The target is a bacterial plasmid stabilization protein.

Target sequence: MFQLIFTESYFKKEKTFLKKHNELTDKYKNILKLLELNPNHPSLKLHKLQGKFQDKYAISLTYSYRILLSFAVVENEILLIDIGNHEDVY

Starting binder sequence: MTLEERLSADMEAAKAIYEQLEAIYNAEKAEGRLTPAQRALVAERRAQLARIEAFVRRHQSGERKRERMRLLSLVYRAMMDLESMRN

All the structures and binding effects described here are computed predictions, not measurements.

The first trial introduces Arg77Lys into the starting binder, which is the initial reference, and produces a predicted loss in binding. Arg77, on the binder's third helix, lies against the target's Phe6 and forms a salt bridge with its Glu36. With lysine, the binder cannot be placed reliably on the target. The positive charge is still there, so arginine's longer reach and broad, flat guanidinium group probably matter for serving both partners. Arg77 stays.

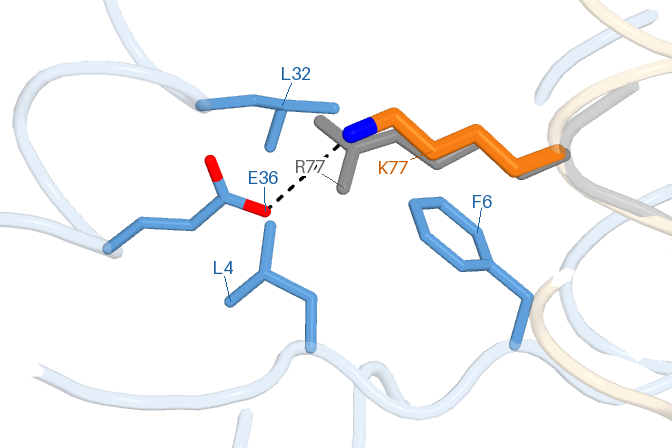
Arg77Lys near the target's Phe6 and Glu36, with the old side chain in gray, the new one in orange and target residues in blue. Only one of the repeated predictions is pictured each time, with dashes for its possible hydrogen bonds; a bond that most other predictions lack is treated as absent in the text.

In the next trial, the Glu53Lys variant looks like a worse binder than the reference in the prediction. Glu53, on the binder's second helix, touches the target's Thr7 and Glu8 and hydrogen bonds to the Glu8 backbone. A positive charge might seem a natural fit beside Glu8, but the variant's binding position is uncertain. Lysine cannot accept a backbone hydrogen bond, and it may offer too little in exchange. The change is dropped.

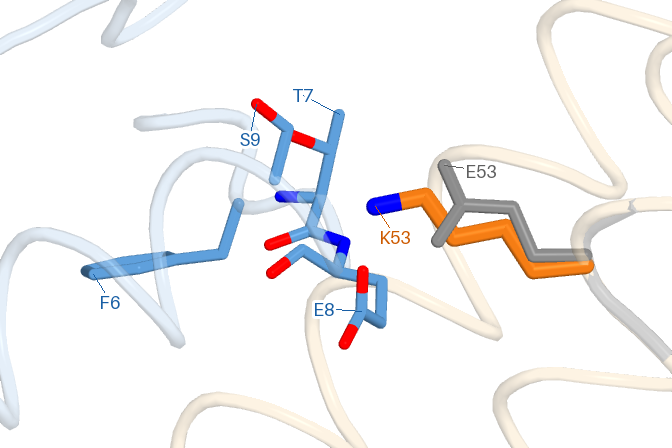
Glu53Lys laid onto the reference pose, beside the target's Thr7 and Glu8.

When Tyr76Phe is modeled, the complex is strongly destabilized. Tyr76 sits on the binder's third helix and rests against the target's Phe6, Thr7, Glu8 and Phe11. Phenylalanine keeps the ring and removes only the hydroxyl, yet no dependable arrangement of the complex emerges. That points to a role for the hydroxyl, though no hydrogen bond from it to the target is evident, so the contacts don't explain the size of the loss. Tyr76 is kept.

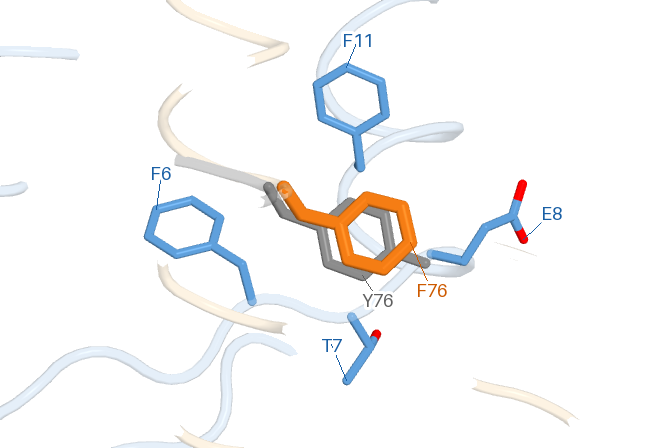
Tyr76Phe laid onto the reference pose, with the target's Phe6, Thr7, Glu8 and Phe11.

With Ser73Phe, the predicted association seems to deteriorate sharply. Ser73, about a turn before Tyr76 on the same binder helix, hydrogen bonds to the backbone of the target's Leu4 and Phe6 and nestles against Ile5 and Phe6. The variant has no well-defined docking position. A phenyl ring cannot stand in for the serine hydroxyl, and it is probably too bulky where the helix runs so close to the target's backbone. The reference is unchanged.

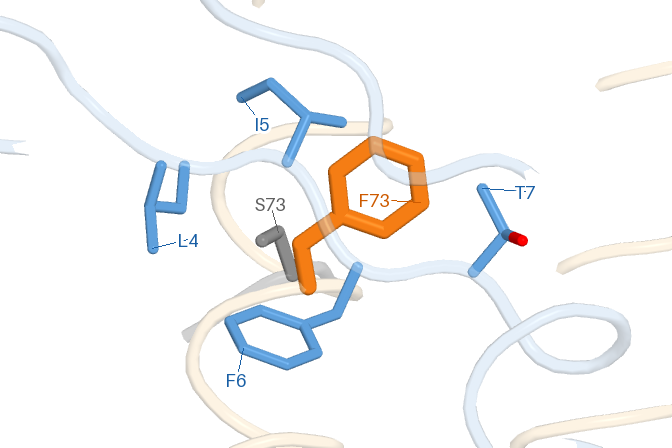
Ser73Phe laid onto the reference pose, along the target's Leu4, Ile5, Phe6 and Thr7.

Introduced into the reference, Arg57Lys produces a predicted gain in binding. Arg57, on the binder's second helix, only grazes the target's Thr7, and Lys57 makes no consistent contact with the target at all. The contacts therefore don't account for the improvement. The change is carried forward, and this variant becomes the reference.

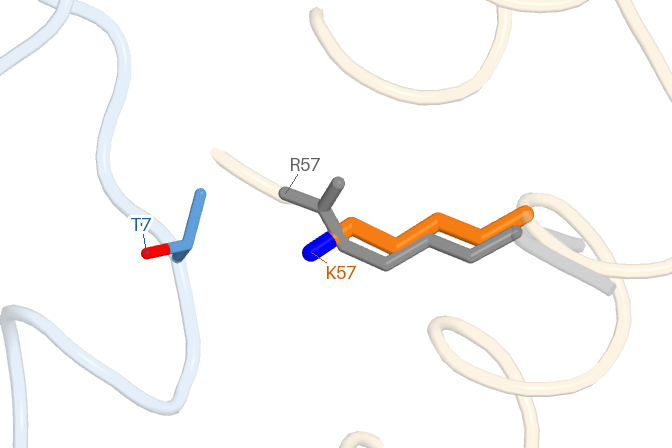
Arg57Lys beside the target's Thr7.

The Arg77Tyr variant is predicted to be a much worse binder than the new reference. Tyrosine could in principle pack against the target's Phe6, as the binder's Arg77 does, but it has no positive charge to pair with Glu36. The prediction fails to settle on a binding mode. Taken with the lysine result, this suggests that the site needs arginine's charge and shape together, and Arg77 remains.

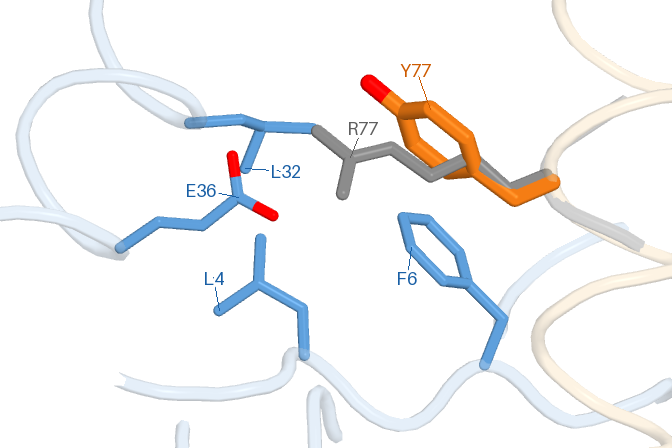
Arg77Tyr laid onto the reference pose, near the target's Phe6, Leu32 and Glu36.

When Tyr76Phe is modeled again, now alongside Lys57, the complex is greatly destabilized. The binder's tyrosine still covers the target's stretch from Phe6 to Glu8, along with Phe11, and the phenylalanine version again has no trustworthy placement. The gain at position 57 does not make the hydroxyl dispensable, so the change is discarded.

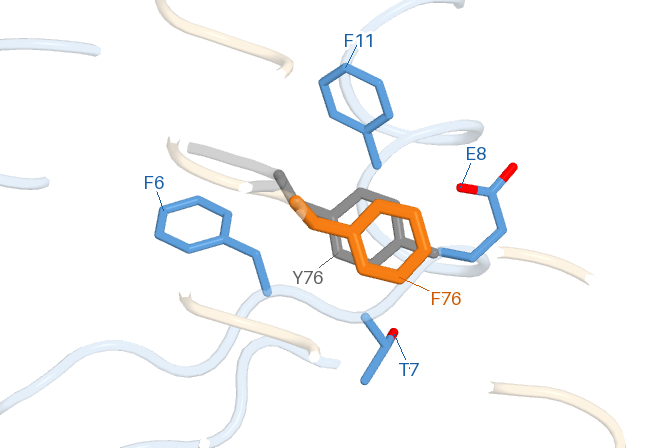
Tyr76Phe among the target's Phe6, Thr7, Glu8 and Phe11.

With Tyr76Ile, the computed association seems to deteriorate badly. Isoleucine is hydrophobic, but it is short and branched, a poor substitute for the flat ring that the binder lays across the target's Thr7, Glu8 and two phenylalanines. How this variant would dock is left unresolved. Since phenylalanine fares poorly too, the missing ring cannot be the whole story, and both replacements lack the polar tip. The reference keeps its tyrosine.

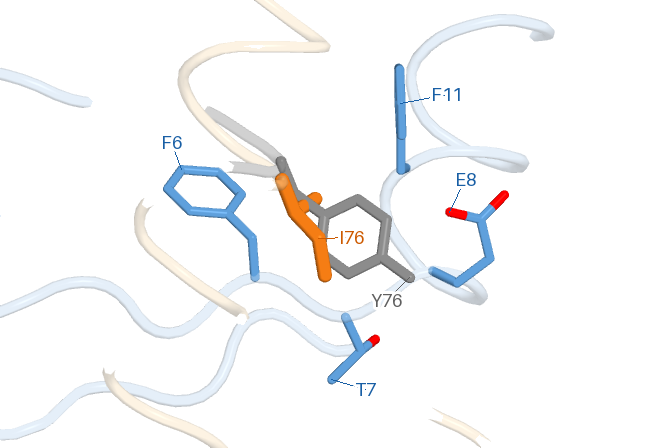
Tyr76Ile among the target's Phe6, Thr7, Glu8 and Phe11.

Placed in the reference, Ser73Asp produces a large predicted loss in binding, and the binder's position becomes uncertain. Aspartate is fairly small and polar, but its carboxylate can only accept hydrogen bonds, whereas the binder's serine can both donate and accept them at the backbone of the target's Leu4 and Phe6. Burying a negative charge near backbone carbonyls is also likely to be costly. Ser73 stays.

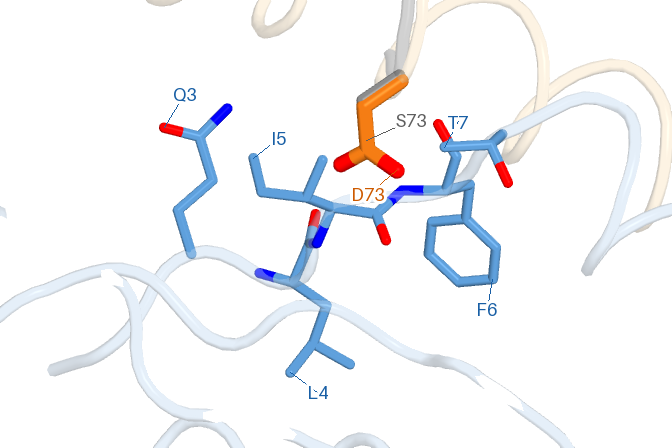
Ser73Asp laid onto the reference pose, along the target's residues Gln3 to Thr7.

The Ser73Leu variant looks like a far worse binder than the reference in the model. Leucine suits a helix and might seem a good partner for the target's Ile5 and Phe6, but no convincing complex is found. Its side chain cannot make the hydrogen bonds of the binder's Ser73, and like the other replacements it takes up more room. It is not adopted.

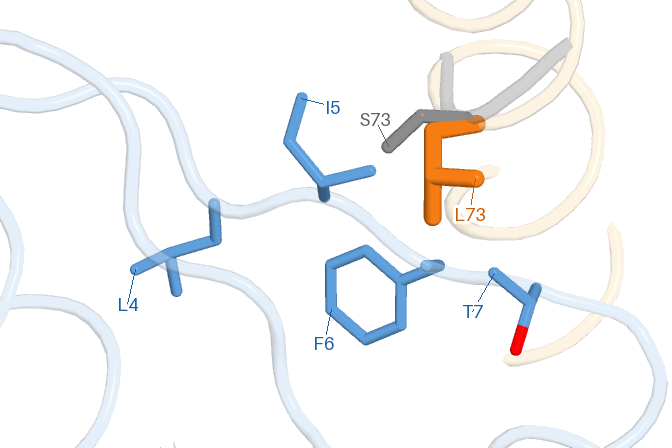
Ser73Leu laid onto the reference pose, along the target's residues Leu4 to Thr7.

When Glu53Arg is modeled, the complex is strongly stabilized. The binder's Glu53 touches the target's Thr7 and hydrogen bonds to the backbone of Glu8, whereas Arg53 forms a salt bridge with the Glu8 side chain. An acid beside an acid gives way to a complementary pair.

Other contacts shift too. The binder's Arg46 gives up its own salt bridge with Glu8 and its packing on Phe11, and no longer sits near the like-charged Lys15 of the target. The binder's first helix joins in, with Glu22 forming salt bridges to the target's Lys29 and Lys33, and Tyr25 hydrogen bonding to the target's Asp26. The gain may owe as much to this reseating as to the new pair. Lysine at position 53 fared worse, which hints that arginine's reach and geometry count beyond its charge, although that trial still had Arg57. The Arg53 variant becomes the reference.

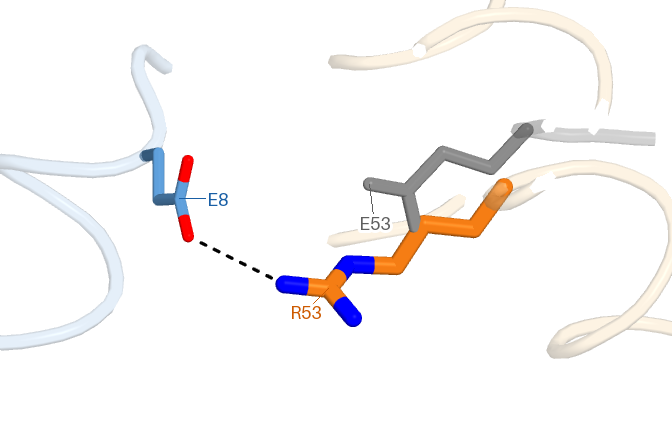
Glu53Arg beside the target's Glu8, with the old binder laid onto the new pose.

With Arg77Asp, the predicted association seems to deteriorate severely. The binder's Arg77 still lies on the target's Phe6 and pairs with Glu36. Aspartate is probably too short to reproduce that packing, and it brings a negative charge to a site that faces an acid. The variant finds no reliable binding position, and arginine is retained.

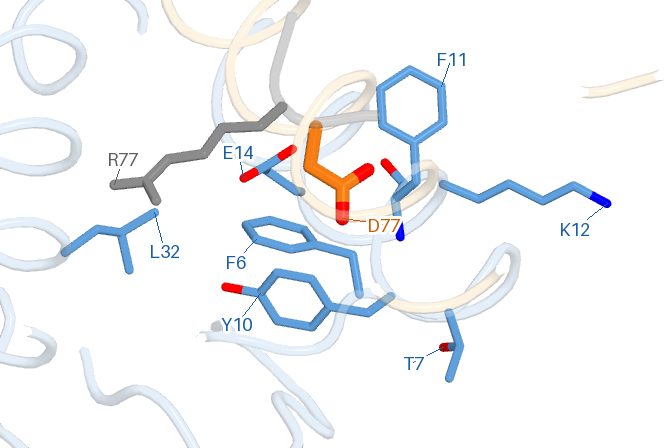
Arg77Asp laid onto the reference pose, with target residues including Phe6, Phe11, Glu14 and Leu32.

Introduced into the reference, Met80Phe produces a gain in predicted binding. Met80, on the binder's third helix, contacts the target's Phe11, Glu14, Lys15 and Leu18. Phe80 keeps Glu14 and Leu18 but trades the others for Thr25, Tyr28 and Lys29, so it spans two helical segments of the target. A broad, rigid ring plausibly fills this space better than a flexible methionine, packing against leucine, tyrosine and the carbon portions of the polar side chains.

Nearby, the binder's Glu83 picks up packing on Phe11, Met69 meets Ile5, and Ser73 has its hydrogen bond to the Leu4 backbone once more. In exchange, the binder's Arg66, Arg70 and Tyr76 stop packing against the target's Glu75, Gln3 and Phe6, respectively. Phe80 is carried forward into the reference.

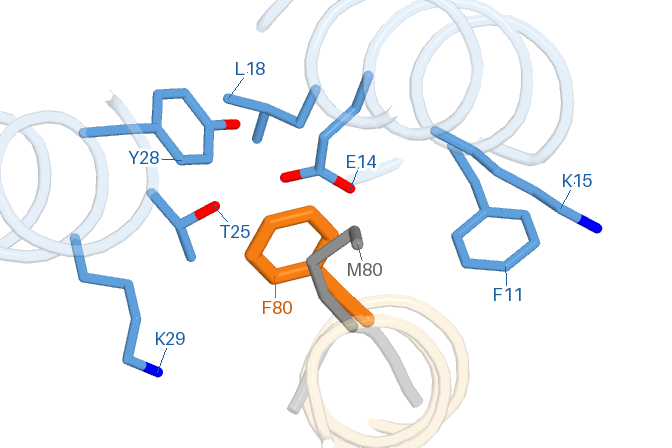
Met80Phe amid the target's Phe11, Glu14, Lys15, Leu18, Thr25, Tyr28 and Lys29.

The Tyr76Phe variant, this time with Arg53 and Phe80 present, looks like a much worse binder in the prediction. The binder's Tyr76 now rests on the target's Thr7, Glu8 and Phe11, and removing its hydroxyl again leaves the docking in doubt. The preference for tyrosine holds even after the surrounding interface has shifted, so it stays.

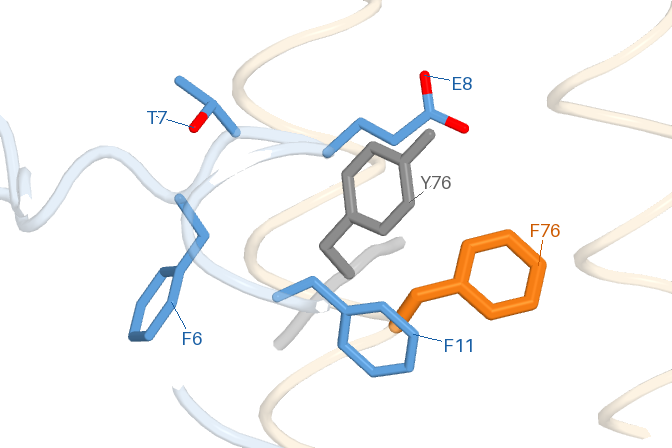
Tyr76Phe laid onto the reference pose, with the target's Phe6, Thr7, Glu8 and Phe11.

When Ser73Trp is modeled, the complex is heavily destabilized. Here the binder does dock, and Trp73 spreads over the target's Gln3, Leu4, Ile5 and Phe6 with a hydrogen bond to the Leu4 backbone. However, serine's hydrogen bond to the Phe6 backbone is gone. The binder's Tyr76 regains contact with Phe6, while Met69 loses Ile5 and Glu83 loses Phe11. The bulky indole probably disturbs the seating of the helix, so touching more of the target does not amount to a better fit. Ser73 is kept.

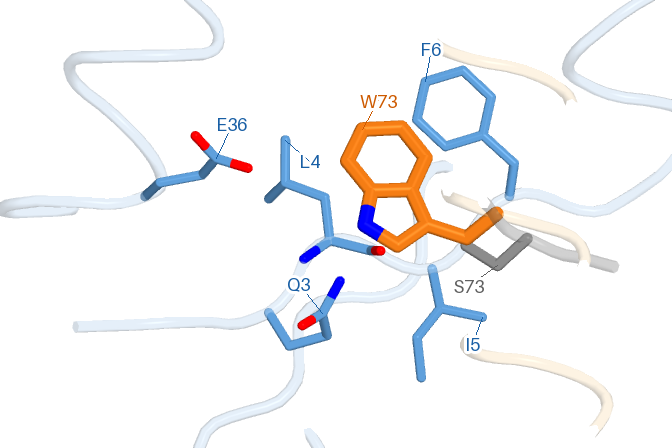
Ser73Trp near the target's Gln3, Leu4, Ile5, Phe6 and Glu36.

With Lys57Gly, the modeled association seems to deteriorate greatly. Although the binder's Lys57 had no lasting contact when it was introduced, in the present reference it forms a salt bridge with the target's Glu8. Glycine removes that side chain and also tends to loosen a helix. Either effect could explain why the variant lacks a clear binding mode, and this trial cannot separate them. Lys57 stays.

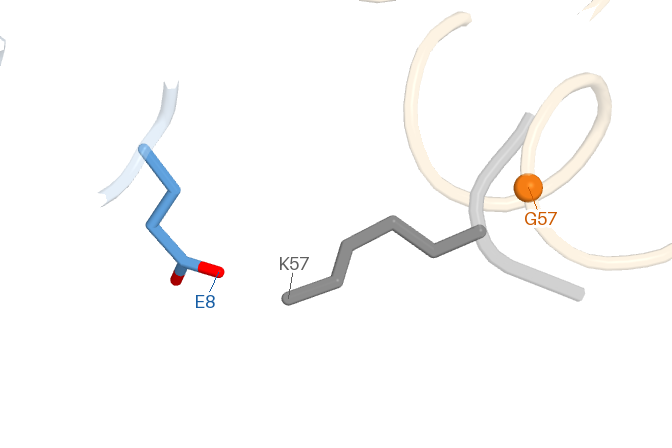
Lys57Gly laid onto the reference pose, beside the target's Glu8.

The best design overall combines Arg57Lys, Glu53Arg and Met80Phe. It is predicted to bind far better than the starting binder, and its interface is modeled with confidence.

Final binder sequence: MTLEERLSADMEAAKAIYEQLEAIYNAEKAEGRLTPAQRALVAERRAQLARIRAFVKRHQSGERKRERMRLLSLVYRAMFDLESMRN

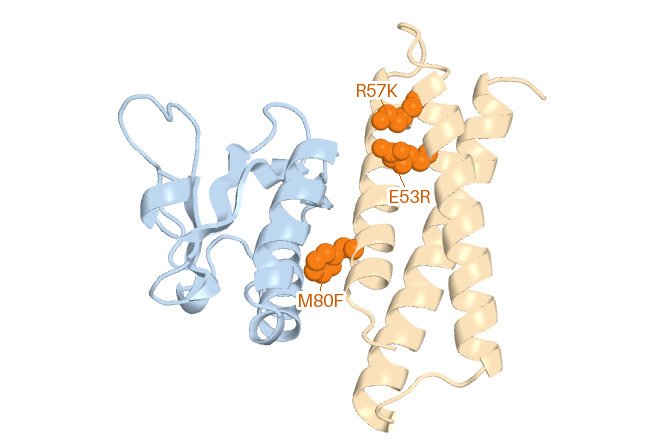
The final complex, with the target in pale blue, the binder in pale orange and the side chains that differ from the start as orange spheres.

For this target, the predictions favor a binder whose third helix carries the core of the interface. They call for a small hydroxyl side chain at position 73 against the target's Leu4 and Phe6 backbone, a tyrosine at 76 over Thr7, Glu8 and Phe11, and an arginine at 77 reaching both Phe6 and Glu36. At position 80 they prefer phenylalanine to methionine, lodged among the target's Leu18, Tyr28 and their neighbors.

Around that core, the favored design matches the target's charges. The binder's Arg53 and Lys57 pair with Glu8, and its Arg66 and Arg70 face the acidic patch of Glu75 and Glu77. Its Glu22, Asp81 and Glu83 meet the target's Lys29, Lys33 and Lys15. Of these outer positions, only 53 and 57 were tested directly.

The predictions disfavor bulk or negative charge at binder position 73, loss of the hydroxyl at 76, and glycine at 57. They also warn against treating lysine and arginine as interchangeable, since arginine does better at 53 and 77, and lysine at 57.